# Variants of an antibody Fv modelled against a DUF3791 domain-containing protein

Target, a DUF3791 domain-containing protein from Bacteroidales: MNKEQQDKAMFVSFCIEQYAKAKNMATEDVVNLFEQYGIAEHFCEFYDVLHTQGGQWLVEEIDKMINERRK

Starting Fv: VH: QVQLVQSGAEVKKPGASVKVSCKASGYTITDFAINWMRQAPGQGLEWMGWIFAFYDDTKYADKFQGRVTFTLDTSISTAYMELSRLRSDDTAVYYCARGSDSLPSLLYWGQGTLVTVSS VL: DVVMTQSPLSLPVTLGQPASISCRSSQSLDSPLERALLHWYLQKPGQSPQLLIYKVSDRASGVPDRFSGSGSGTDFTLKISRVEAEDVGVYYCMQLAYSSYTFGQGTKLEIK

Backbone model:
């Protein structure tokens, strides 16, 4: 993996950890949830804008995305 | 409580370098990007770039590429900006700033460091 | 790179009157991230910049409701419904919709 791919993977892992902590969920369950709703792909696509943002804000954005995609 | 405290004013001659420090407290300095801005007298704010240790990520604005270096000393929670080959138009107040955990913008700013470049 | 253009650059206002500041971007700031990452800062005389409005229209903590922001695409506006003496300073818009930060030139608000 090149540096860009490694940084995106670290960012997605950070989002998984932050979301799991905020929702009191197991990491595996968060991985499955992100896969179900395409969260990881989205955050990789917008990495350049998103990776400098704080964890609490990112969790709120993930919630909004999941809620929108369930409809 | 998050706080960013910068080093004192500096006077430099053209061609020299300056290194401004930004000491962070109230959080772990590697967990957020530290952004650097400057403001020349009577002019607006100009973004110089960031350093974000968590991602091993340093970005310099195109204008400053090749003249500026950002570093971190995590043992004393301090970020540094070094600007080389100084010119008179580098005279400015230099700021460090950090984003918030919950807000998508630069919330915490240092007090500013005046760097004067004069012959 | 995105260029942010503010107008006016100088804004003398009578105390108690409304004020309006325009910020225009060279590229659309519309984003699949809900609202644009377009922010407003106030720099009072002798102080560091402070966050006033974030994500186009959300007021930062402690910011009075006489301040409001609006806009989308390339056109954004900061409004002050009734200018007070404490509002004197330089107002900046700033974008983070692209991989670098860009500030407008600033609008200096003064009481005339």
């Amino acid at each position: 993996m090149n540096k860009e791919q490694q940084d995106k993977a670290m960012f997605v892992s950070f989002c998984i950890e932050q979301y799991a902590k905020a929702k009191n969920m197991a990491t595996e369950d968060v991985v499955n949830l992100f896969e179900q709703y395409g969260i990881a792909e989205h955050f990789c696509e917008f990495y350049d804008v998103l990776h400098t943002q704080g964890g609490q804000w990112l969790v709120e954005e993930i919630d909004k995305m999941i809620n929108e995609r369930r409809k | 409580q998050v706080q960013l405290v910068q080093s004192g004013a500096e006077v430099k001659k053209p061609g020299a370098s300056v290194k401004v420090s930004c000491k962070a407290s109230g959080y772990t300095i590697t967990d957020f990007a530290i952004n650097w801005m400057r403001q020349a007298p009577g002019q607006g704010l100009e973004w110089m770039g960031w350093i974000f240790a968590f991602y091993d990520d340093t970005k310099y604005a195109d204008k400053f590429q090749g003249r500026v270096t950002f570093t971190l000393d995590t043992s004393i929670s301090t970020a540094y900006m070094e600007l080389s080959r100084l010119r008179s138009d580098d005279t400015a107040v230099y700021y460090c700033a950090r984003g918030s955990d919950s807000l998508p913008s630069l919330l915490y700013w240092g007090q500013g460091t005046l760097v004067t470049v004069s012959s | 790179d995105v260029v942010m253009t503010q107008s006016p650059l100088s804004l003398p206002v009578t105390l108690g009157q409304p004020a309006s500041i325009s910020c225009r971007s060279s590229q659309s700031l519309d984003s699949p991230l809900e609202r644009a990452l377009l922010h407003w800062y106030l720099q009072k005389p002798g102080q560091s910049p402070q966050l006033l409005i974030y994500k186009v229209s959300d007021r930062a903590s402690g910011v009075p409701d006489r301040f409001s922001g609006s806009g989308s695409g390339t056109d954004f506006t900061l409004k002050i419904s009734r200018v007070e003496a404490e509002d004197v300073g330089v107002y900046y818009c700033m974008q983070l919709a692209y991989s670098s930060y860009t500030f407008g030139q600033g609008t200096k608000l003064e009481i005339k």

The site is mostly helical, with a short loop from T52 to G54 leading into a helix that begins at G55. In the starting complex, CDR-H2 covers H51, T52 and a patch around M10 and F11. CDR-H3 meets G55 to W57, and CDR-L1 lies against H42, F46 and L50.

Binder residues carry the prefix H: (heavy chain) or L: (light chain), and target residues have none. Numbering is sequential along each chain. Each round makes one swap in the parent, the best design so far. All structures and binding effects here are computed, not measured.

## Round 1: H:Y55F

With H:Y55F, predicted binding to the target gets worse. In the parent, this CDR-H2 tyrosine rests against M10, F11, Y47 and H51, and its backbone hydrogen-bonds to K3. Phenylalanine keeps the ring and drops the hydroxyl, which suggests that the polar tip is useful. The variant has no reliable modelled pose in which to check this, and H:Y55 stays.

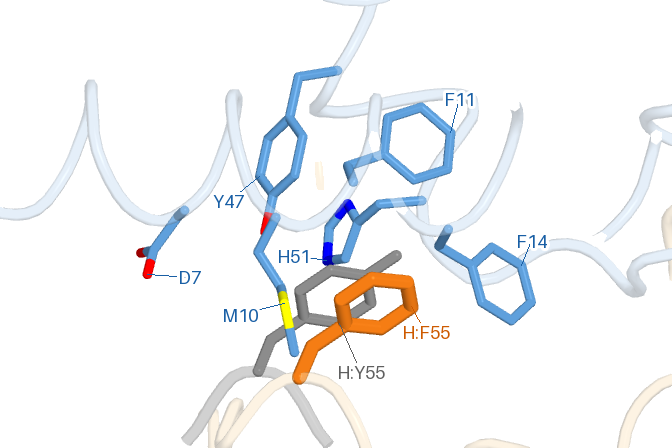
H:Y55F near M10, F11, Y47 and H51, with the old side chain in gray, the new one in orange and target residues in blue. Throughout, dashed lines are the polar contacts of just the one model drawn; some don't hold up in repeat predictions, and the text doesn't count them.

## Round 2: H:F32I

The H:F32I variant is expected to bind less tightly than the parent. H:F32, in CDR-H1, only grazes G54, and the isoleucine variant cannot be placed with confidence. So small a contact does not explain the loss, although the ring may help support the binder's own loops. The swap is dropped.

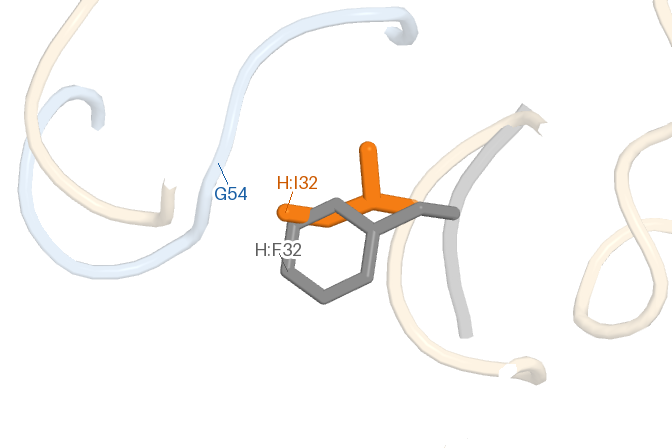
H:F32I beside target G54.

## Round 3: H:P104S

Following H:P104S, the binder is predicted to hold the target less tightly. H:P104, in CDR-H3, lies against W57, a common pairing of a proline ring with an aromatic side chain. The variant's pose is uncertain, but serine plausibly gives up both nonpolar surface and backbone rigidity. The parent is unchanged.

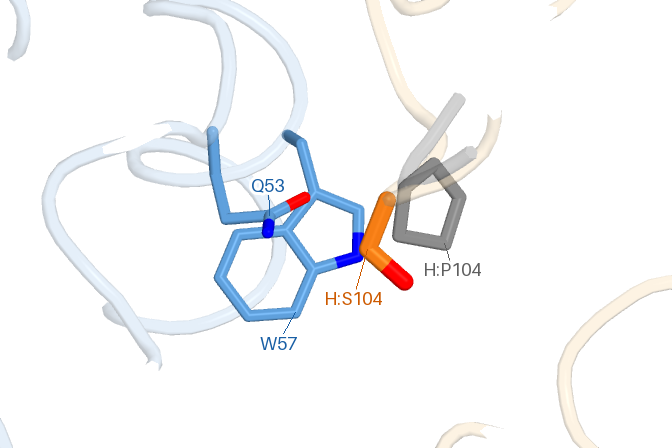
H:P104S with target Q53 and W57.

## Round 4: H:P104W

The swap is H:P104W, and its computed effect is a looser hold. Tryptophan offers W57 much more nonpolar surface than proline does, yet no dependable arrangement of the complex emerges. Since a small polar residue and a large aromatic one both fall short, the position probably depends on proline's compact shape or its restraint of the loop. H:P104 is retained.

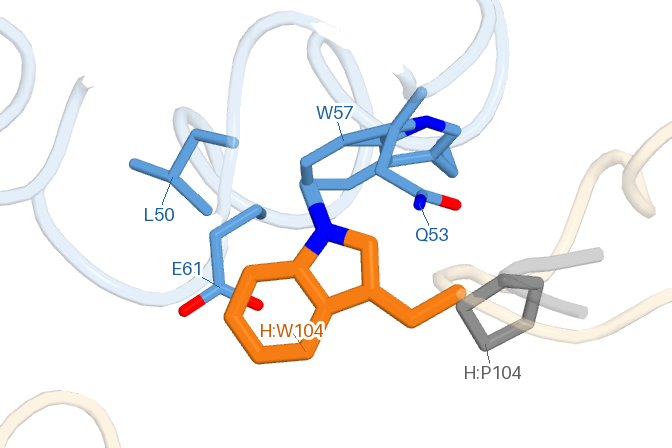
H:P104W with target L50, Q53, W57 and E61.

## Round 5: L:Y98G

Carrying L:Y98G, the modelled complex appears more stable than the parent. The CDR-L3 tyrosine only brushes V49, and glycine is similarly marginal against D48 and V49. The larger changes are in CDR-L1, where L:P32 gains packing against V49 and L50, while L:L33 leaves L50 for E61. Removing a bulky, little-used ring may let the neighbouring loop settle differently on the target. This variant becomes the parent.

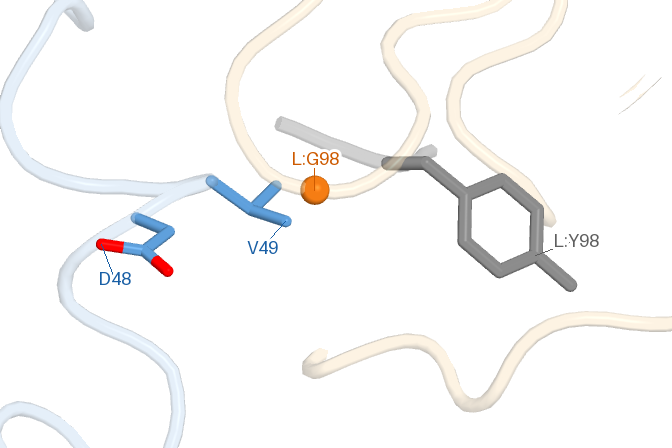
L:Y98G beside target D48 and V49.

## Round 6: H:D101Q

When it comes to H:D101Q, predicted binding gets far worse. The side chain of H:D101, in CDR-H3, hydrogen-bonds to the backbone of G55 and Q56. The residue also packs against Q56 and bonds through its own backbone to that of Q56 and W57. The first turn of a helix exposes amide groups and generally welcomes a nearby negative charge. Glutamine lacks that charge, a likely cause of the loss, though its contacts cannot be assigned reliably. The aspartate stays.

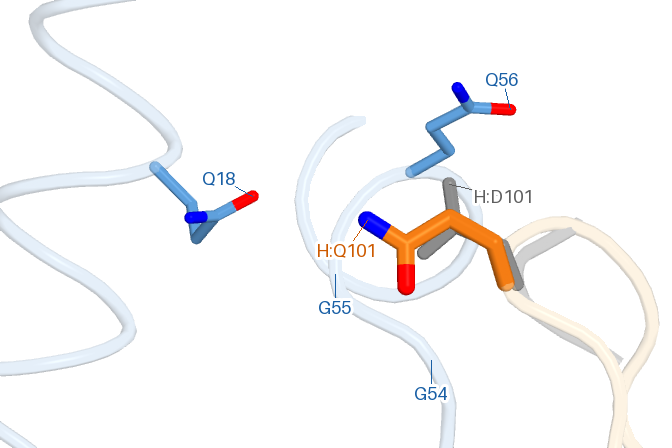
H:D101Q with target Q18, G54, G55 and Q56.

## Round 7: H:D57E

The H:D57E variant is predicted to bind more tightly than the parent. Either acid at this CDR-H2 position hydrogen-bonds to H51, and the adjacent H:D56 loses its backbone bond to K3, so the contacts alone do not account for the gain. Glutamate's extra methylene may let the carboxylate reach the histidine with less strain. The swap is carried forward.

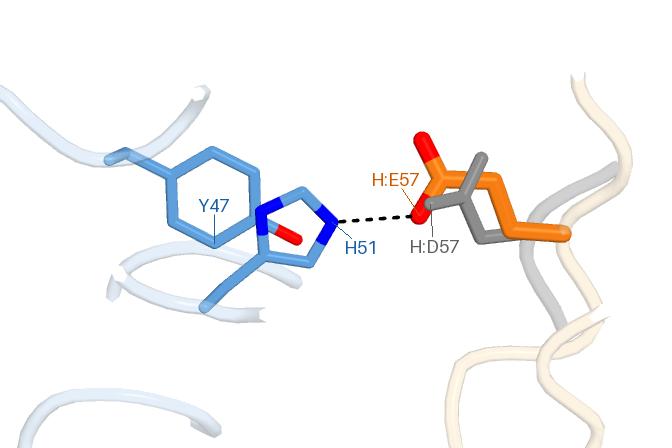
H:D57E near target Y47 and H51.

## Round 8: H:S102T

After H:S102T, the binder is expected to bind about as tightly as the parent. Serine and threonine both sit against Q56 from CDR-H3. Elsewhere, H:Y55 picks up packing with Y47 and H:D101 adds a hydrogen bond to Q56, without a clear net benefit. The extra methyl group seems merely tolerated, and the parent keeps serine.

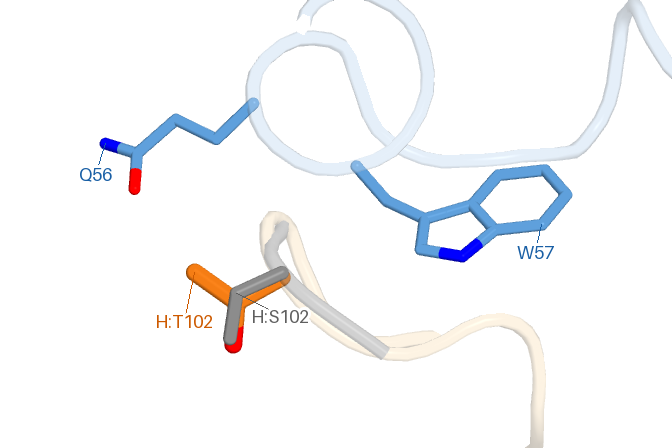
H:S102T beside target Q56 and W57.

## Round 9: H:E57S

The change is H:E57S, and the predicted hold on the target is far looser. Glutamate hydrogen-bonds to H51 in the parent, whereas the serine variant finds no well-defined position on the target. Serine is uncharged and probably too short to reach the histidine. The order of glutamate, then aspartate, then serine suggests that both charge and reach count. H:E57 remains.

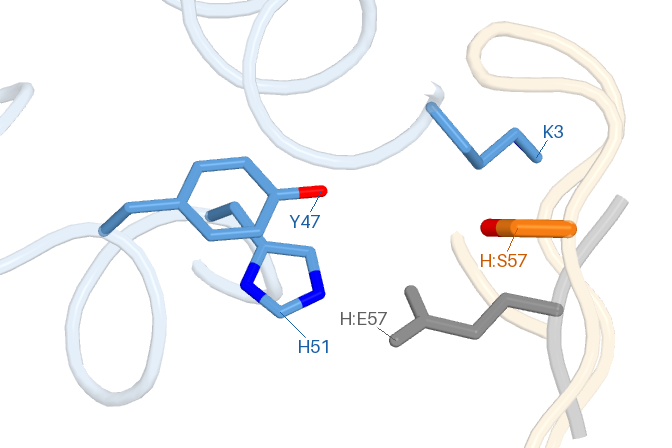
H:E57S with target K3, Y47 and H51.

## Round 10: H:S105A

With H:S105A, the computed complex appears more stable than the parent. This CDR-H3 residue makes only glancing contact with Q53 before and after, so the interface offers no direct explanation. Alanine may favor the loop's bound shape or remove a poorly satisfied hydroxyl. It joins L:Y98G and H:D57E in the parent.

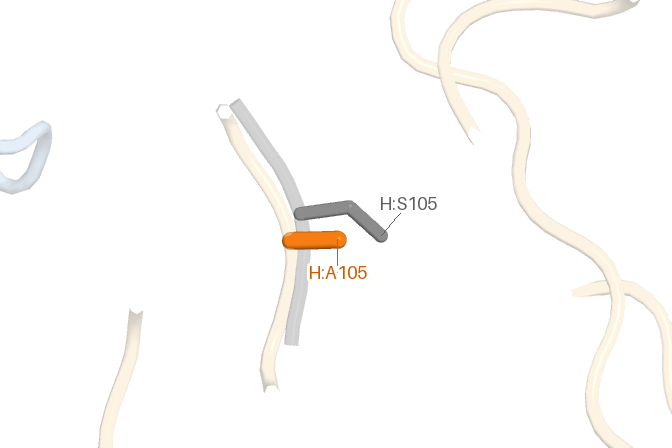
H:S105A, with no target residue close enough to be drawn.

## Round 11: H:Y55R

For H:Y55R, modelled binding gets much worse. In the current parent, the tyrosine lies among D7, M10, F11 and H51, with its backbone bonded to K3. Arginine could in principle pair with D7, but the variant yields no trustworthy pose. A flexible, charged chain is probably a poor substitute for a ring against methionine and phenylalanine. The tyrosine is kept.

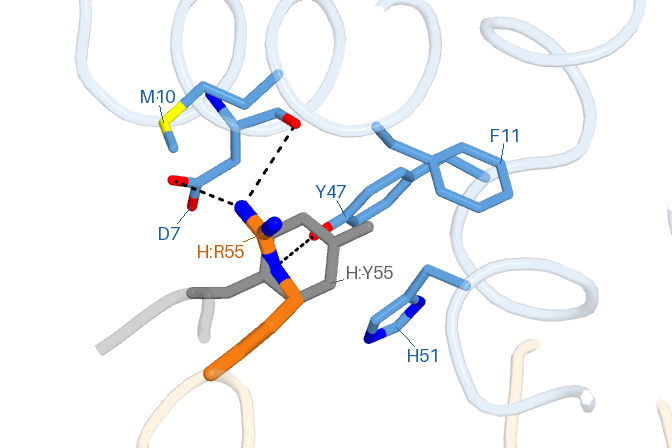
H:Y55R among target D7, M10, F11, Y47 and H51.

## Round 12: H:D101E

The H:D101E variant is predicted to bind about as well as the parent. Glutamate preserves the packing against Q56 and the main-chain bonds with Q56 and W57, but loses aspartate's side-chain bonds to the G55 and Q56 backbone. Glutamine, nearly the same size, fares far worse in round 6, so negative charge near the start of the helix seems to matter more than those particular bonds. The parent retains aspartate.

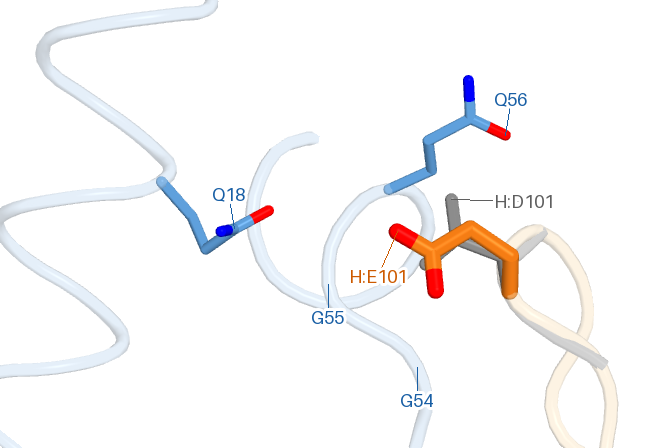
H:D101E with target Q18, G54, G55 and Q56.

## Round 13: H:A33P

Following H:A33P, the binder is expected to grip the target more tightly. Alanine at this CDR-H1 position has no persistent contact with the target. Proline reaches T52, the loop residue already contacted by H:W50 and H:F52. Its ring probably fills out the packing around the threonine and may also stiffen CDR-H1. This variant becomes the parent.

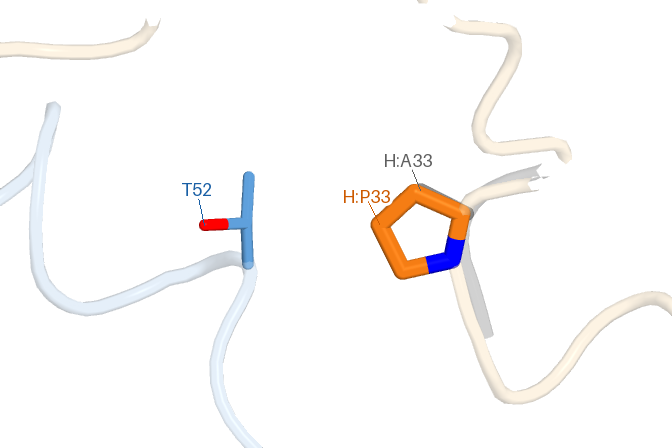
H:A33P beside target T52.

## Round 14: H:D101Y

The swap is H:D101Y, and the computed hold is much looser. The main-chain bonds with Q56 and W57 survive, but the side-chain bonds to the target backbone and the packing against Q56 disappear. A new contact between L:L37 and W57 does not compensate. The result fits a preference for an acid at the start of the helix, which a bulky neutral ring cannot satisfy. The swap is set aside.

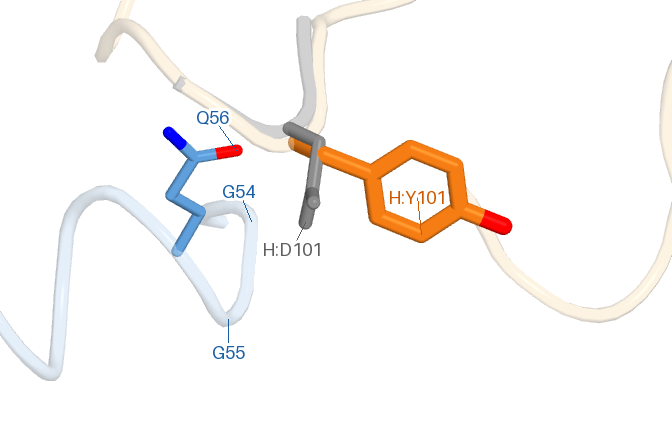
H:D101Y near target G54, G55 and Q56.

## Round 15: H:D101P

Carrying H:D101P, the modelled complex appears far less stable than the parent. Like tyrosine, proline keeps only the main-chain bonds with Q56 and W57. L:L37 again meets W57, while L:L96 loses its contact with V49. Neutral residues of very different shapes all do poorly here, which points to the missing carboxylate as the shared cause. H:D101 stays.

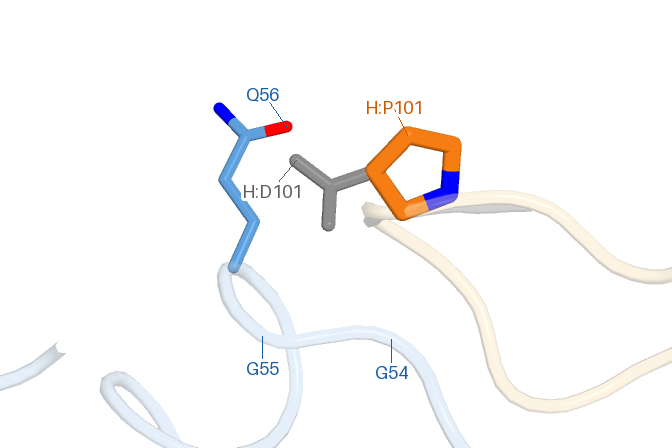
H:D101P near target G54, G55 and Q56.

## Round 16: H:S102Y

With H:S102Y, predicted binding stays about where it was. Tyrosine rests against Q56 as serine does, and no other contact changes. Taken with the threonine result, this suggests an open position where extra bulk neither clashes nor finds much to hold. Serine is retained.

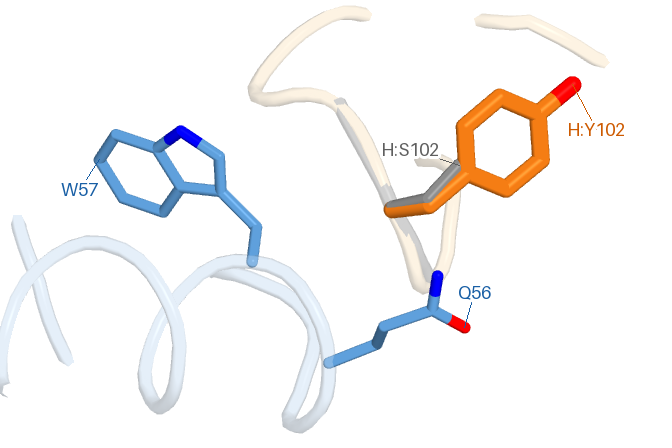
H:S102Y beside target Q56 and W57.

## Round 17: L:L96F

The L:L96F variant is expected to bind about as well as the parent. Both hydrophobic side chains reach V49 from CDR-L3. With phenylalanine, L:P32 loses contact with V49 and L:L33 with E61, so any benefit of the larger ring may be offset in CDR-L1. The parent keeps leucine.

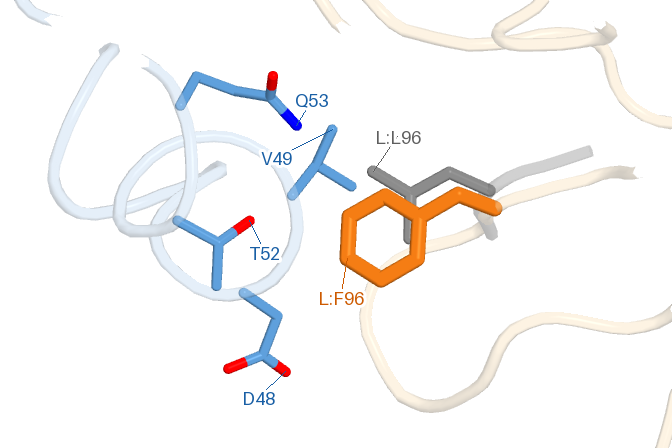
L:L96F with target D48, V49, T52 and Q53.

## Round 18: H:Y55R

Following H:Y55R, now in a parent that includes H:A33P, the binder is predicted to bind far less tightly. Arginine touches F11 and hydrogen-bonds to the H51 backbone, but gives up tyrosine's packing with D7, M10 and H51 and the backbone bond to K3. Nearby, H:F52 loses H51, H:F54 exchanges M10 for F14, and the L:P32 backbone gains a bond to H42. The new polar contacts apparently cannot make up for the disturbed aromatic packing of CDR-H2. The parent stands.

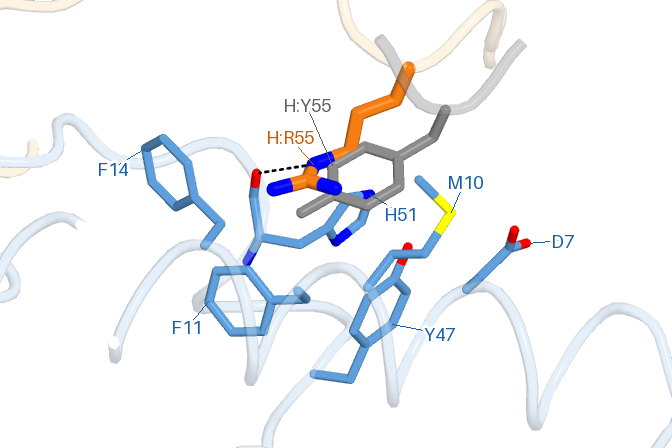
H:Y55R among target D7, M10, F11, F14, Y47 and H51.

## The best design and what the target favors

The best design is the round 13 variant, which carries L:Y98G, H:D57E, H:S105A and H:A33P. It is predicted to bind far better than the starting Fv, and its interface is modelled with confidence.

Its sequence: VH: QVQLVQSGAEVKKPGASVKVSCKASGYTITDFPINWMRQAPGQGLEWMGWIFAFYDETKYADKFQGRVTFTLDTSISTAYMELSRLRSDDTAVYYCARGSDSLPALLYWGQGTLVTVSS VL: DVVMTQSPLSLPVTLGQPASISCRSSQSLDSPLERALLHWYLQKPGQSPQLLIYKVSDRASGVPDRFSGSGSGTDFTLKISRVEAEDVGVYYCMQLAGSSYTFGQGTKLEIK

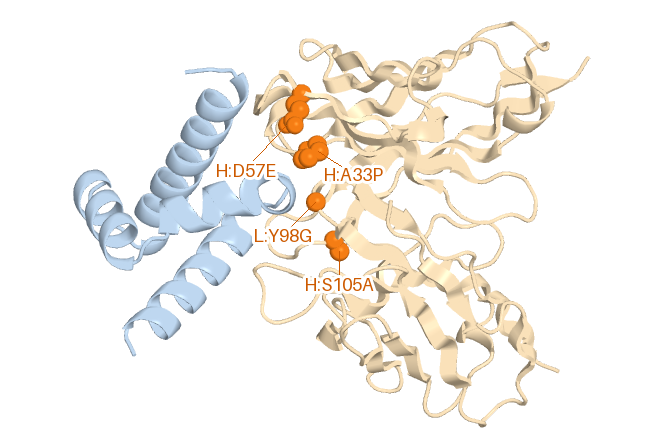
The whole final complex, with the target in pale blue, the binder in pale orange and side chains that differ from the start as orange spheres.

The predictions favor an interface carried mainly by CDR-H2 and CDR-H3. In CDR-H2, they prefer tyrosine at H:55 against D7, M10, F11 and H51, and an acid at H:57, ideally glutamate, to bond with H51. In CDR-H3, they call for aspartate or glutamate at H:101, where the target helix begins, and proline at H:104 against W57. Another proline, at H:33, is favored beside T52. The rings of H:W50, H:F52 and H:F54 supply further packing, though no swap tests them.

At the margins, the small residues glycine at L:98 and alanine at H:105 are preferred, probably for indirect reasons. H:102 accepts serine, threonine or tyrosine, and L:96 accepts leucine or phenylalanine against V49. The remaining light-chain contacts, including L:P32 with F46 and V49, L:L33 with W57 and E61, and a salt bridge from L:K55 to E61, are not tested individually.

The predictions weigh most heavily against a neutral residue at H:101, serine at H:57 and arginine at H:55. They also disfavor removing the hydroxyl of H:Y55, replacing H:P104 with serine or tryptophan, and exchanging H:F32 for isoleucine, even though that ring scarcely meets the target.